Engineer: The target is a KTSC domain-containing protein: MPKTYAAPQDFSEEEYVAIPMTPVESNQVAAVGYDAARRTLSVTFTRGTGAIYQYPNCDAKLHADFMAAESKGKYFGAHVKALPFKKFKAPVAA

The starting antibody Fv, with heavy (HC) and light (LC) chains each numbered sequentially, is: VH: QVELVQSGAEVKKPGESLKISCKGSGYDFTSYWTGWVRQAPGKGLEWMGEILAKYNQREYSPSFQGQVTISADKSISTAYLQWSSLKASDTAMYYCARYGRPGLAFDYWGQGTLVTVSS VL: DIALTQPASVSGSPGQSITISCTGTSSDDGDIDLVSWYQQHPGKAPKLMIYEDSKRPSGVSNRFSGSKSGNTASLTISGLQAEDEADYYCSSSGDNFLQYVFGGGTKLTVL

Modelled complex:
Amino acid sequence: MPKTYAAPQDFSEEEYVAIPMTPVESNQVAAVGYDAARRTLSVTFTRGTGAIYQYPNCDAKLHADFMAAESKGKYFGAHVKALPFKKFKAPVAA
Amino acid sequence: QVELVQSGAEVKKPGESLKISCKGSGYDFTSYWTGWVRQAPGKGLEWMGEILAKYNQREYSPSFQGQVTISADKSISTAYLQWSSLKASDTAMYYCARYGRPGLAFDYWGQGTLVTVSS
Amino acid sequence: DIALTQPASVSGSPGQSITISCTGTSSDDGDIDLVSWYQQHPGKAPKLMIYEDSKRPSGVSNRFSGSKSGNTASLTISGLQAEDEADYYCSSSGDNFLQYVFGGGTKLTVL
């Protein structure tokens, strides 16, 4: 029986502060949001449980370039994948 | 030259613990995701998970979440895959691989670590 | 949730061209994208042959080409040689771009 005791936490323990999201046309990115005051990029994906990935310390140019990218996947891999993030559970539908 | 070198083969019994290693050299190890891939005898490749050592951030395959622990030691450019209690079904070849930049692909692979778990 | 389906085996004769397909799970969750292909000889680690659907890393022969149409990616090997006999795996991102999935693999036999 495998144990989970040493497994790292997948989700942030911080309180989730929502960022308004805009749906995007992409095979795997569902929506992108940006909070200029907190300099935080927010990303959700079309598959999985709807986890929300928030990237602190992102400037508005990174967000604008991501939204303008012809391939969200290529842009993510090149510019976002190696950035620190906090992962949050999707809100439960009422 | 980019190189990933893995620890040697292991022969273990069910219930024993194990930690295998993958040392990256020739690049900034901490700035690349390092993935772990399992291949059971005669079977295909299965992605297990990955770690970005710079921020100690991990992602696991849903199939392996809670089954193994992925970790890293930045000071020696080494990633680890660890079991607290091995099962016979853990018998497999285990590869580490680097996620290339800017690509979304594993461009460099370690030589593999064969783990055999039997009574 | 996503799975990649490949034929279990394909075969060809020296000098011929062959194609290996890789099809994603139902396209209602979006088509696969940024597909990569790996070659694995017996007892060896996989080697990256194609990334971003169709790009070749340095040192990979131009006999190997990749393409994608809709939810199906293809690896084509032209001028088939004996040393091309190996297992071939496609891959794509999993539920997000921080996760990965491999196809079941295709054994290529050169007759």

Analyst: All structures and effects on binding here are a model's predictions, plausible but unmeasured.

Engineer: What would you expect from LC S93F + LC F97D?

Analyst: Expect stronger binding, probably. LC Phe93 trades serine's hydrogen bond to target Gln28 for packing. LC Asp97 now bonds to Gln28 and still touches target Phe45 and Phe76, while LC Asp33 gains a bond to target Asn27. Either substitution could be responsible, and both enter the parent sequence.

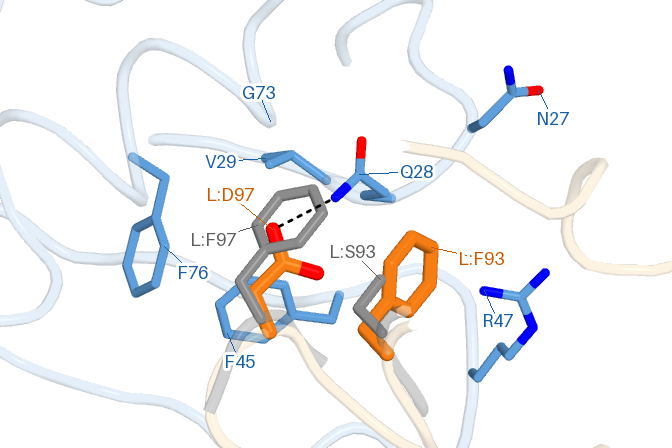
LC F97D and LC S93F near target Gln28, Phe45 and Phe76, with old side chains gray, new ones orange and target residues blue. The close-ups each come from a single predicted structure, whose polar contacts are dashed; the description keeps to bonds found in a majority of the models.

Engineer: Does HC L104T + LC D95W + LC D97L strengthen, weaken or preserve binding?

Analyst: It weakens it greatly, by this estimate, and no reliable complex emerges. In the parent sequence, HC Leu104 rests against target Lys74 and Gly77, and LC Asp95 against Gly48. Leucine cannot reproduce LC Asp97's hydrogen bond to target Gln28, which may contribute.

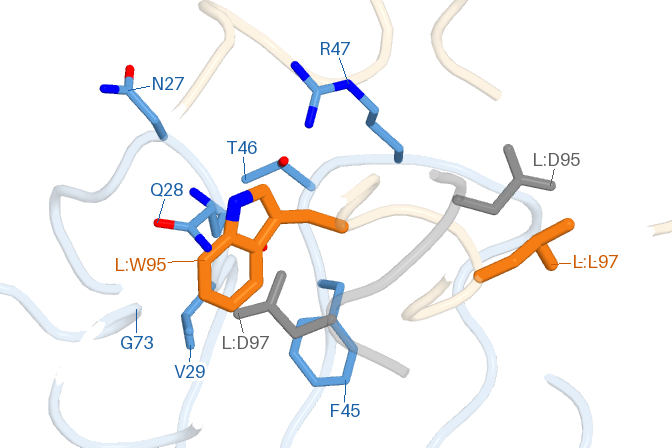
LC D97L and LC D95W overlaid on the earlier pose, near target Gln28, Phe45 and Arg47.

Engineer: What happens when the binder carries HC Y55E + LC D95S?

Analyst: Binding probably deteriorates sharply, leaving the new contacts uncertain. HC Tyr55 lies against target Pro84, a nonpolar surface that glutamate may suit poorly. Serine could also disturb LC Asp95's contact with target Gly48.

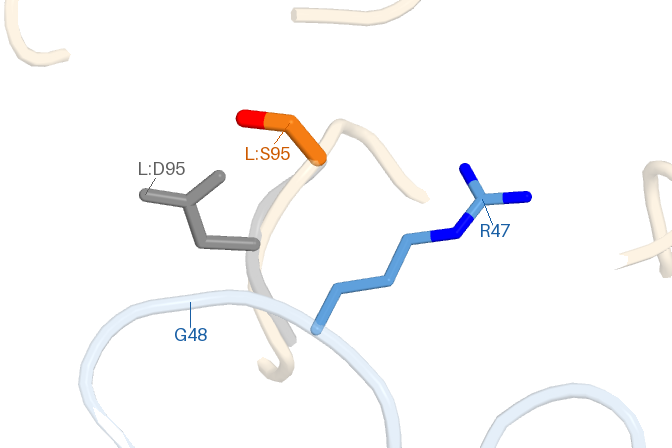
LC D95S beside target Arg47 and Gly48.

Engineer: Briefly: HC R101P + LC L34F and binding?

Analyst: The pair is predicted to impair it. HC Pro101 loses arginine's contact with target Ala82, while LC Phe34 meets Gln28, Gly73 and Lys74 as leucine does. LC Glu52 gains a salt bridge to target Lys74, but backbone hydrogen bonds from LC Asp29 and Asp31 to target Thr46 and Asn27 disappear, perhaps outweighing it.

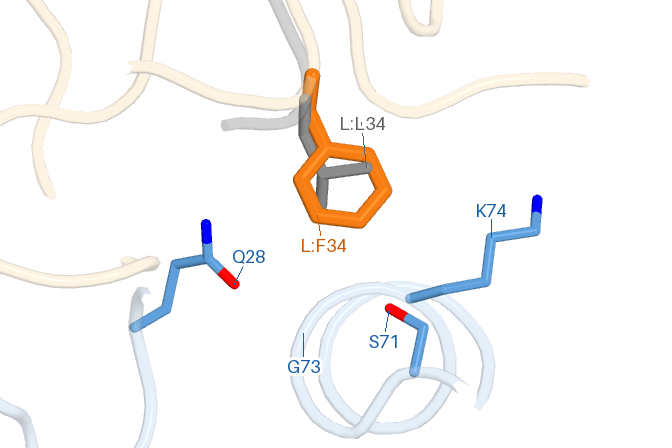
LC L34F beside target Gln28, Gly73 and Lys74.

Engineer: Following HC R58S + LC Y100N, how does the design compare with the parent sequence?

Analyst: It is predicted to bind worse. HC Arg58 only grazes target Asp10, and serine makes no lasting contact. The likelier cost is LC Tyr100's hydrogen bond to target Lys81, which the shorter asparagine scarcely reaches.

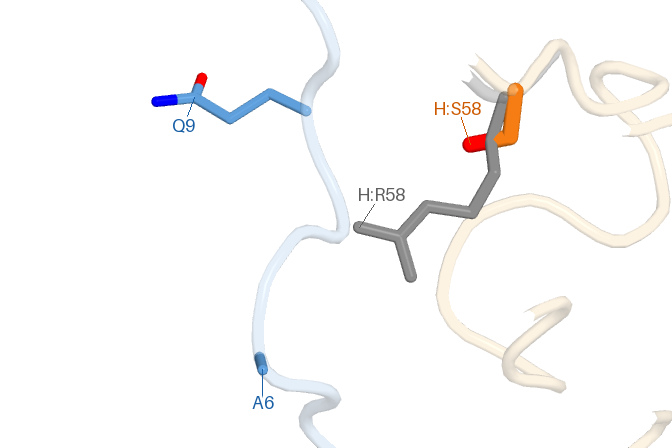
HC R58S with target Ala6 and Gln9.

Engineer: Assume HC N56Q + HC E59Y were introduced. Is binding predicted to drop?

Analyst: Yes, it is predicted to drop steeply, with no dependable placement. HC Asn56 has no stable contact, but HC Glu59 hydrogen-bonds to target Tyr53 and forms a salt bridge with Lys87. Replacing that charge with a bulky ring plausibly does the damage.

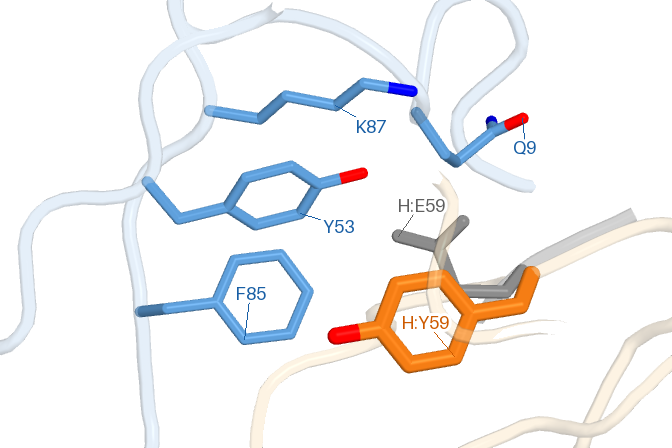
HC E59Y near target Tyr53, Phe85 and Lys87.

Engineer: What would you expect from LC D33Y + LC L98D?

Analyst: Expect much weaker binding, with the arrangement unresolved. LC Leu98 sits among target Tyr53, Phe76, Lys81 and Phe85, and burying aspartate in that largely aromatic pocket is probably costly. LC Asp33's hydrogen bond to target Asn27 is also at risk.

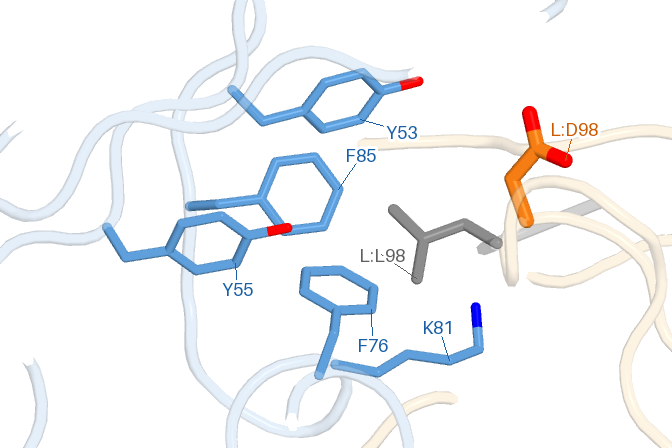
LC L98D among target Tyr53, Phe76, Lys81 and Phe85.

Engineer: What is your best estimate for LC D31G + LC F93R?

Analyst: It weakens binding greatly, by this estimate. LC Asp31 makes backbone hydrogen bonds with target Asn27 and Arg47, and LC Phe93 leans on Gln28. Glycine may loosen the loop, and arginine may be unwelcome near target Arg47, but the new geometry is too uncertain to tell.

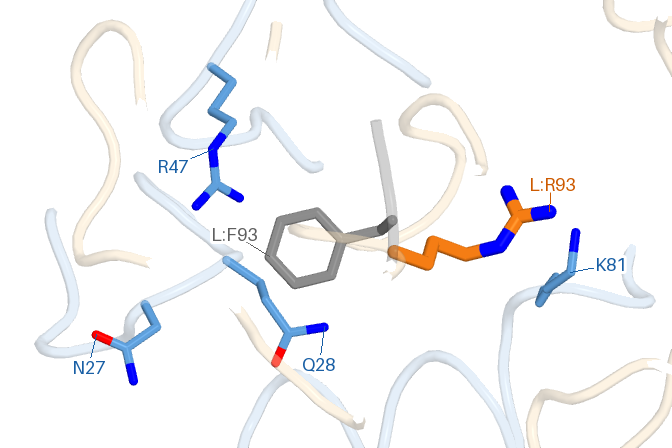
LC F93R overlaid on the earlier pose, near target Asn27, Gln28 and Arg47.

Engineer: What happens with HC R58S + LC E52R?

Analyst: Binding probably deteriorates severely, and the antibody finds no convincing position. HC Arg58 and LC Glu52 only brush target Asp10 and Lys74, respectively, so lost contacts explain little. Repulsion between the new arginine and Lys74 is one possibility.

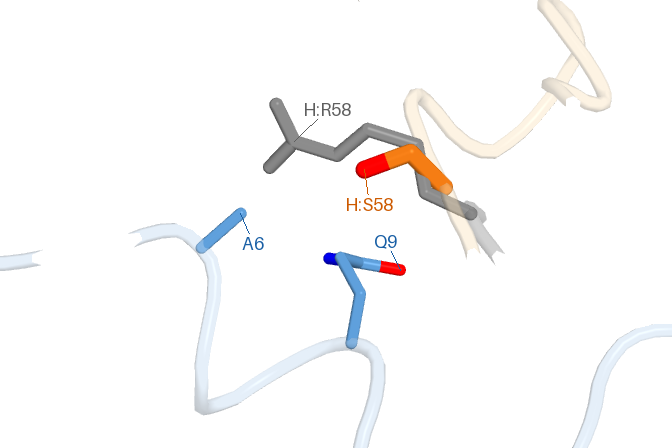
HC R58S overlaid on the earlier pose, with target Ala6 and Gln9.

Engineer: Briefly: HC E59W + HC R101M?

Analyst: Predicted binding is heavily impaired, with no trustworthy complex. Like tyrosine, tryptophan cannot replace HC Glu59's salt bridge to target Lys87. That suggests the acid matters, though HC Arg101, which touches target Ala82, changes too.

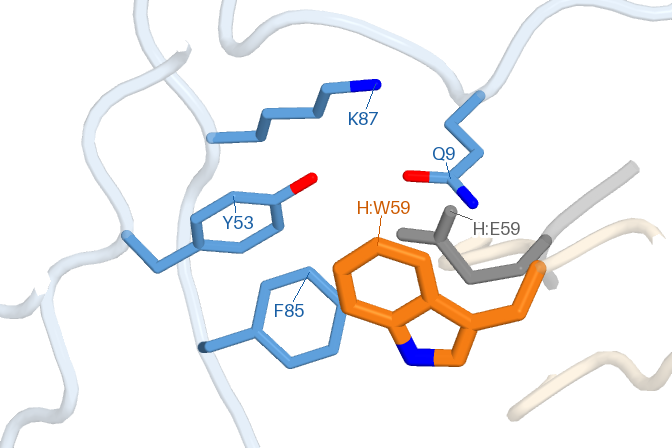
HC E59W near target Tyr53, Phe85 and Lys87.

Engineer: Following HC R101P + LC L34F + LC L98Y, how does the design compare?

Analyst: It is predicted to bind better than the parent sequence. The first two substitutions were unfavorable together on this same parent, so LC L98Y makes the difference. Tyrosine keeps leucine's pocket contacts, reaches target Phe45, and hydrogen-bonds to target Tyr55 and the Lys81 backbone. A ring with a polar tip seems to suit this pocket. All three substitutions carry forward.

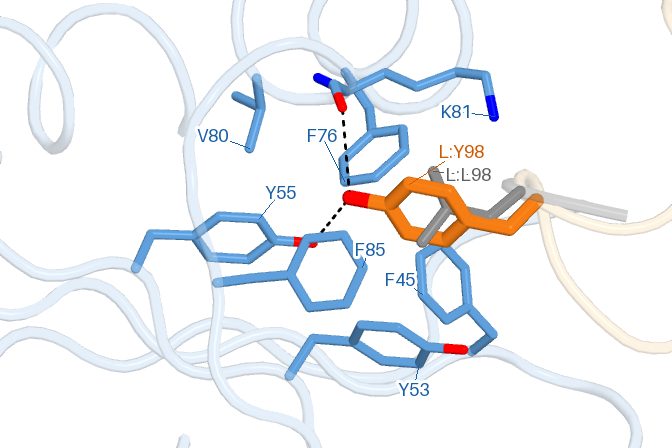
LC L98Y among target Tyr53, Tyr55, Phe76, Lys81 and Phe85.

Engineer: Assume HC Q57V + LC G30T were introduced. Does predicted binding drop?

Analyst: Yes, it is predicted to fall a long way, and the new contacts cannot be assigned. HC Gln57 lies along target Pro84 and Phe85 and hydrogen-bonds to the latter's backbone, which valine's side chain cannot do. LC Gly30 hardly meets target Arg47, but threonine might restrict the loop's shape.

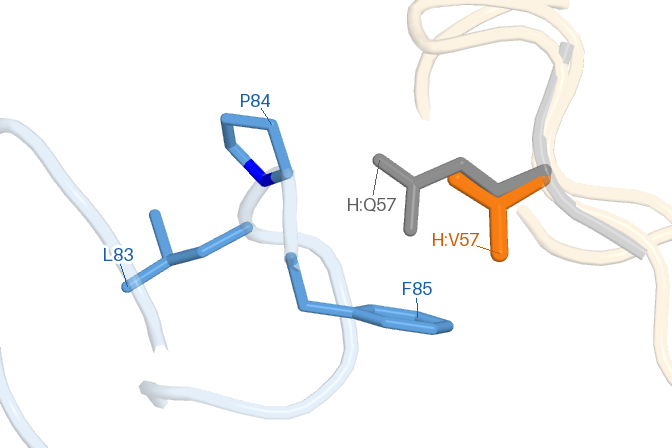
HC Q57V overlaid on the earlier pose, beside target Leu83, Pro84 and Phe85.

Engineer: What would you expect from HC Q57Y + LC N96M + LC Y98W?

Analyst: Expect far weaker binding, without a settled arrangement. Each replaced residue makes hydrogen bonds: HC Gln57 to target Phe85, LC Asn96 to Tyr53, and LC Tyr98 to Tyr55 and Lys81. Tryptophan may also overfill the pocket, but these effects cannot be separated.

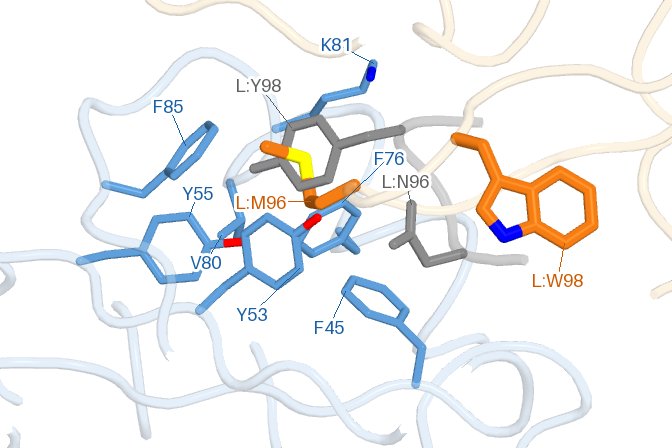
LC Y98W and LC N96M overlaid on the earlier pose, near target Phe45, Tyr53 and Tyr55.

Engineer: Does HC L52I + HC Y99F strengthen, weaken or preserve binding?

Analyst: It strengthens it, by this estimate. HC Ile52 still touches target Ala82, and HC Phe99 still lies against Lys81. One substitution moves a branch and the other removes a hydroxyl, but the unchanged contacts do not explain the gain. Both join the parent sequence.

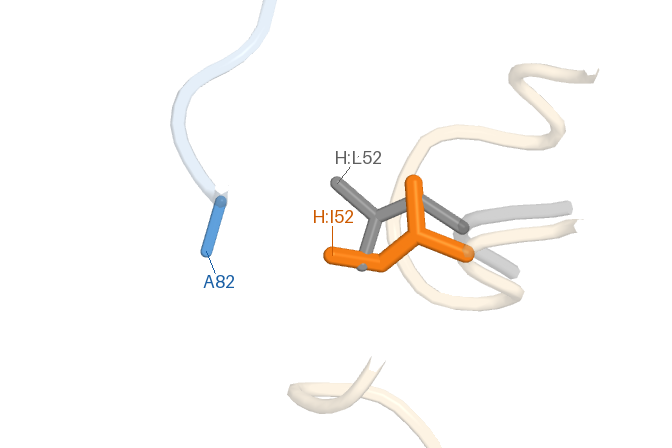
HC L52I beside target Ala82.

Engineer: What happens when the binder carries LC I32F + LC Y98F?

Analyst: Binding probably deteriorates sharply. LC Phe98 fills the pocket but lacks tyrosine's hydrogen bonds to target Tyr55 and the Lys81 backbone. LC Phe32 stays marginal, like isoleucine, yet neighboring Gly30 and Asp31 lose their backbone bonds to target Arg47. Both the missing hydroxyl and a disturbed loop could contribute.

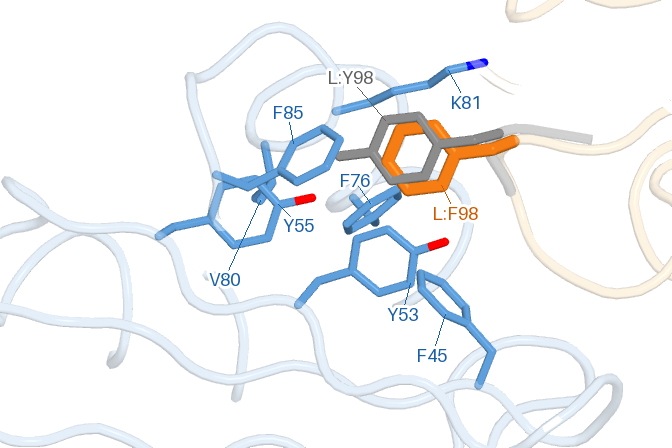
LC Y98F among target Tyr53, Tyr55, Phe76 and Lys81.

Engineer: Briefly: HC Y55M + HC Q57L + LC D95Y?

Analyst: Expected binding is greatly impaired, and the fit is unclear. Methionine replaces HC Tyr55's ring against target Leu83 and Pro84, while leucine lacks HC Gln57's amide for bonding to the target Phe85 backbone. LC Tyr95 might also crowd target Gly48.

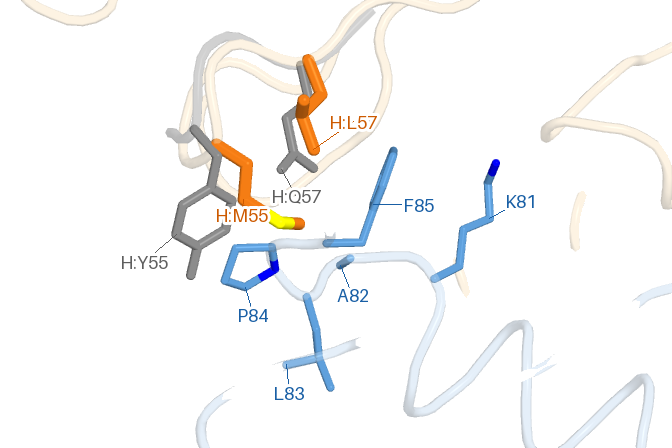
HC Q57L and HC Y55M overlaid on the earlier pose, beside target Leu83, Pro84 and Phe85.

Engineer: Which design comes out best overall?

Analyst: The one carrying HC L52I + HC Y99F + HC R101P + LC L34F + LC S93F + LC F97D + LC L98Y, predicted to bind far better than the start: VH: QVELVQSGAEVKKPGESLKISCKGSGYDFTSYWTGWVRQAPGKGLEWMGEIIAKYNQREYSPSFQGQVTISADKSISTAYLQWSSLKASDTAMYYCARFGPPGLAFDYWGQGTLVTVSS VL: DIALTQPASVSGSPGQSITISCTGTSSDDGDIDFVSWYQQHPGKAPKLMIYEDSKRPSGVSNRFSGSKSGNTASLTISGLQAEDEADYYCSSFGDNDYQYVFGGGTKLTVL

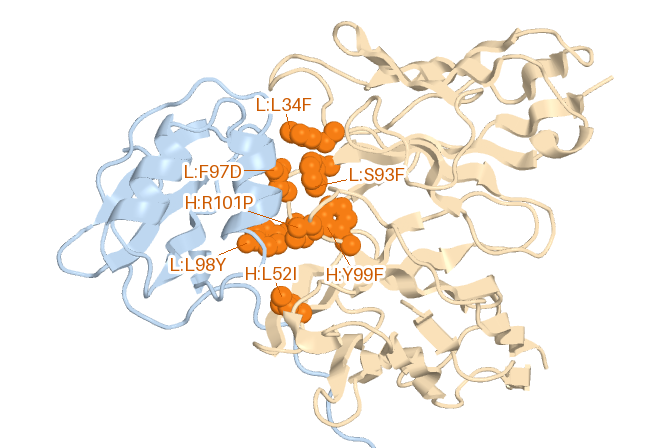
The final complex, with the target pale blue, the binder pale orange and side chains that differ from the start as orange spheres.

Engineer: What does this target want from a binder?

Analyst: The predictions most clearly favor tyrosine at LC 98, with its ring among target Tyr53, Phe76 and Phe85 and hydrogen bonds to Tyr55 and the Lys81 backbone. They also favor LC Phe93 with Asp97 around target Gln28, and nonpolar HC Ile52 with Phe99 against target Ala82 and Lys81, each supported only as a pair.

They favor keeping polar partners too: HC Glu59 for target Lys87 and Tyr53, HC Gln57 for the Phe85 backbone, and LC Tyr100 for Lys81. Because substitutions come in groups, the cautions are inferences: avoid charge or a ring without the hydroxyl at LC 98, aromatics at HC 59, hydrophobic replacements at HC 57, positive charge facing target Lys74, and disruption of the LC loop beside target Asn27 and Arg47.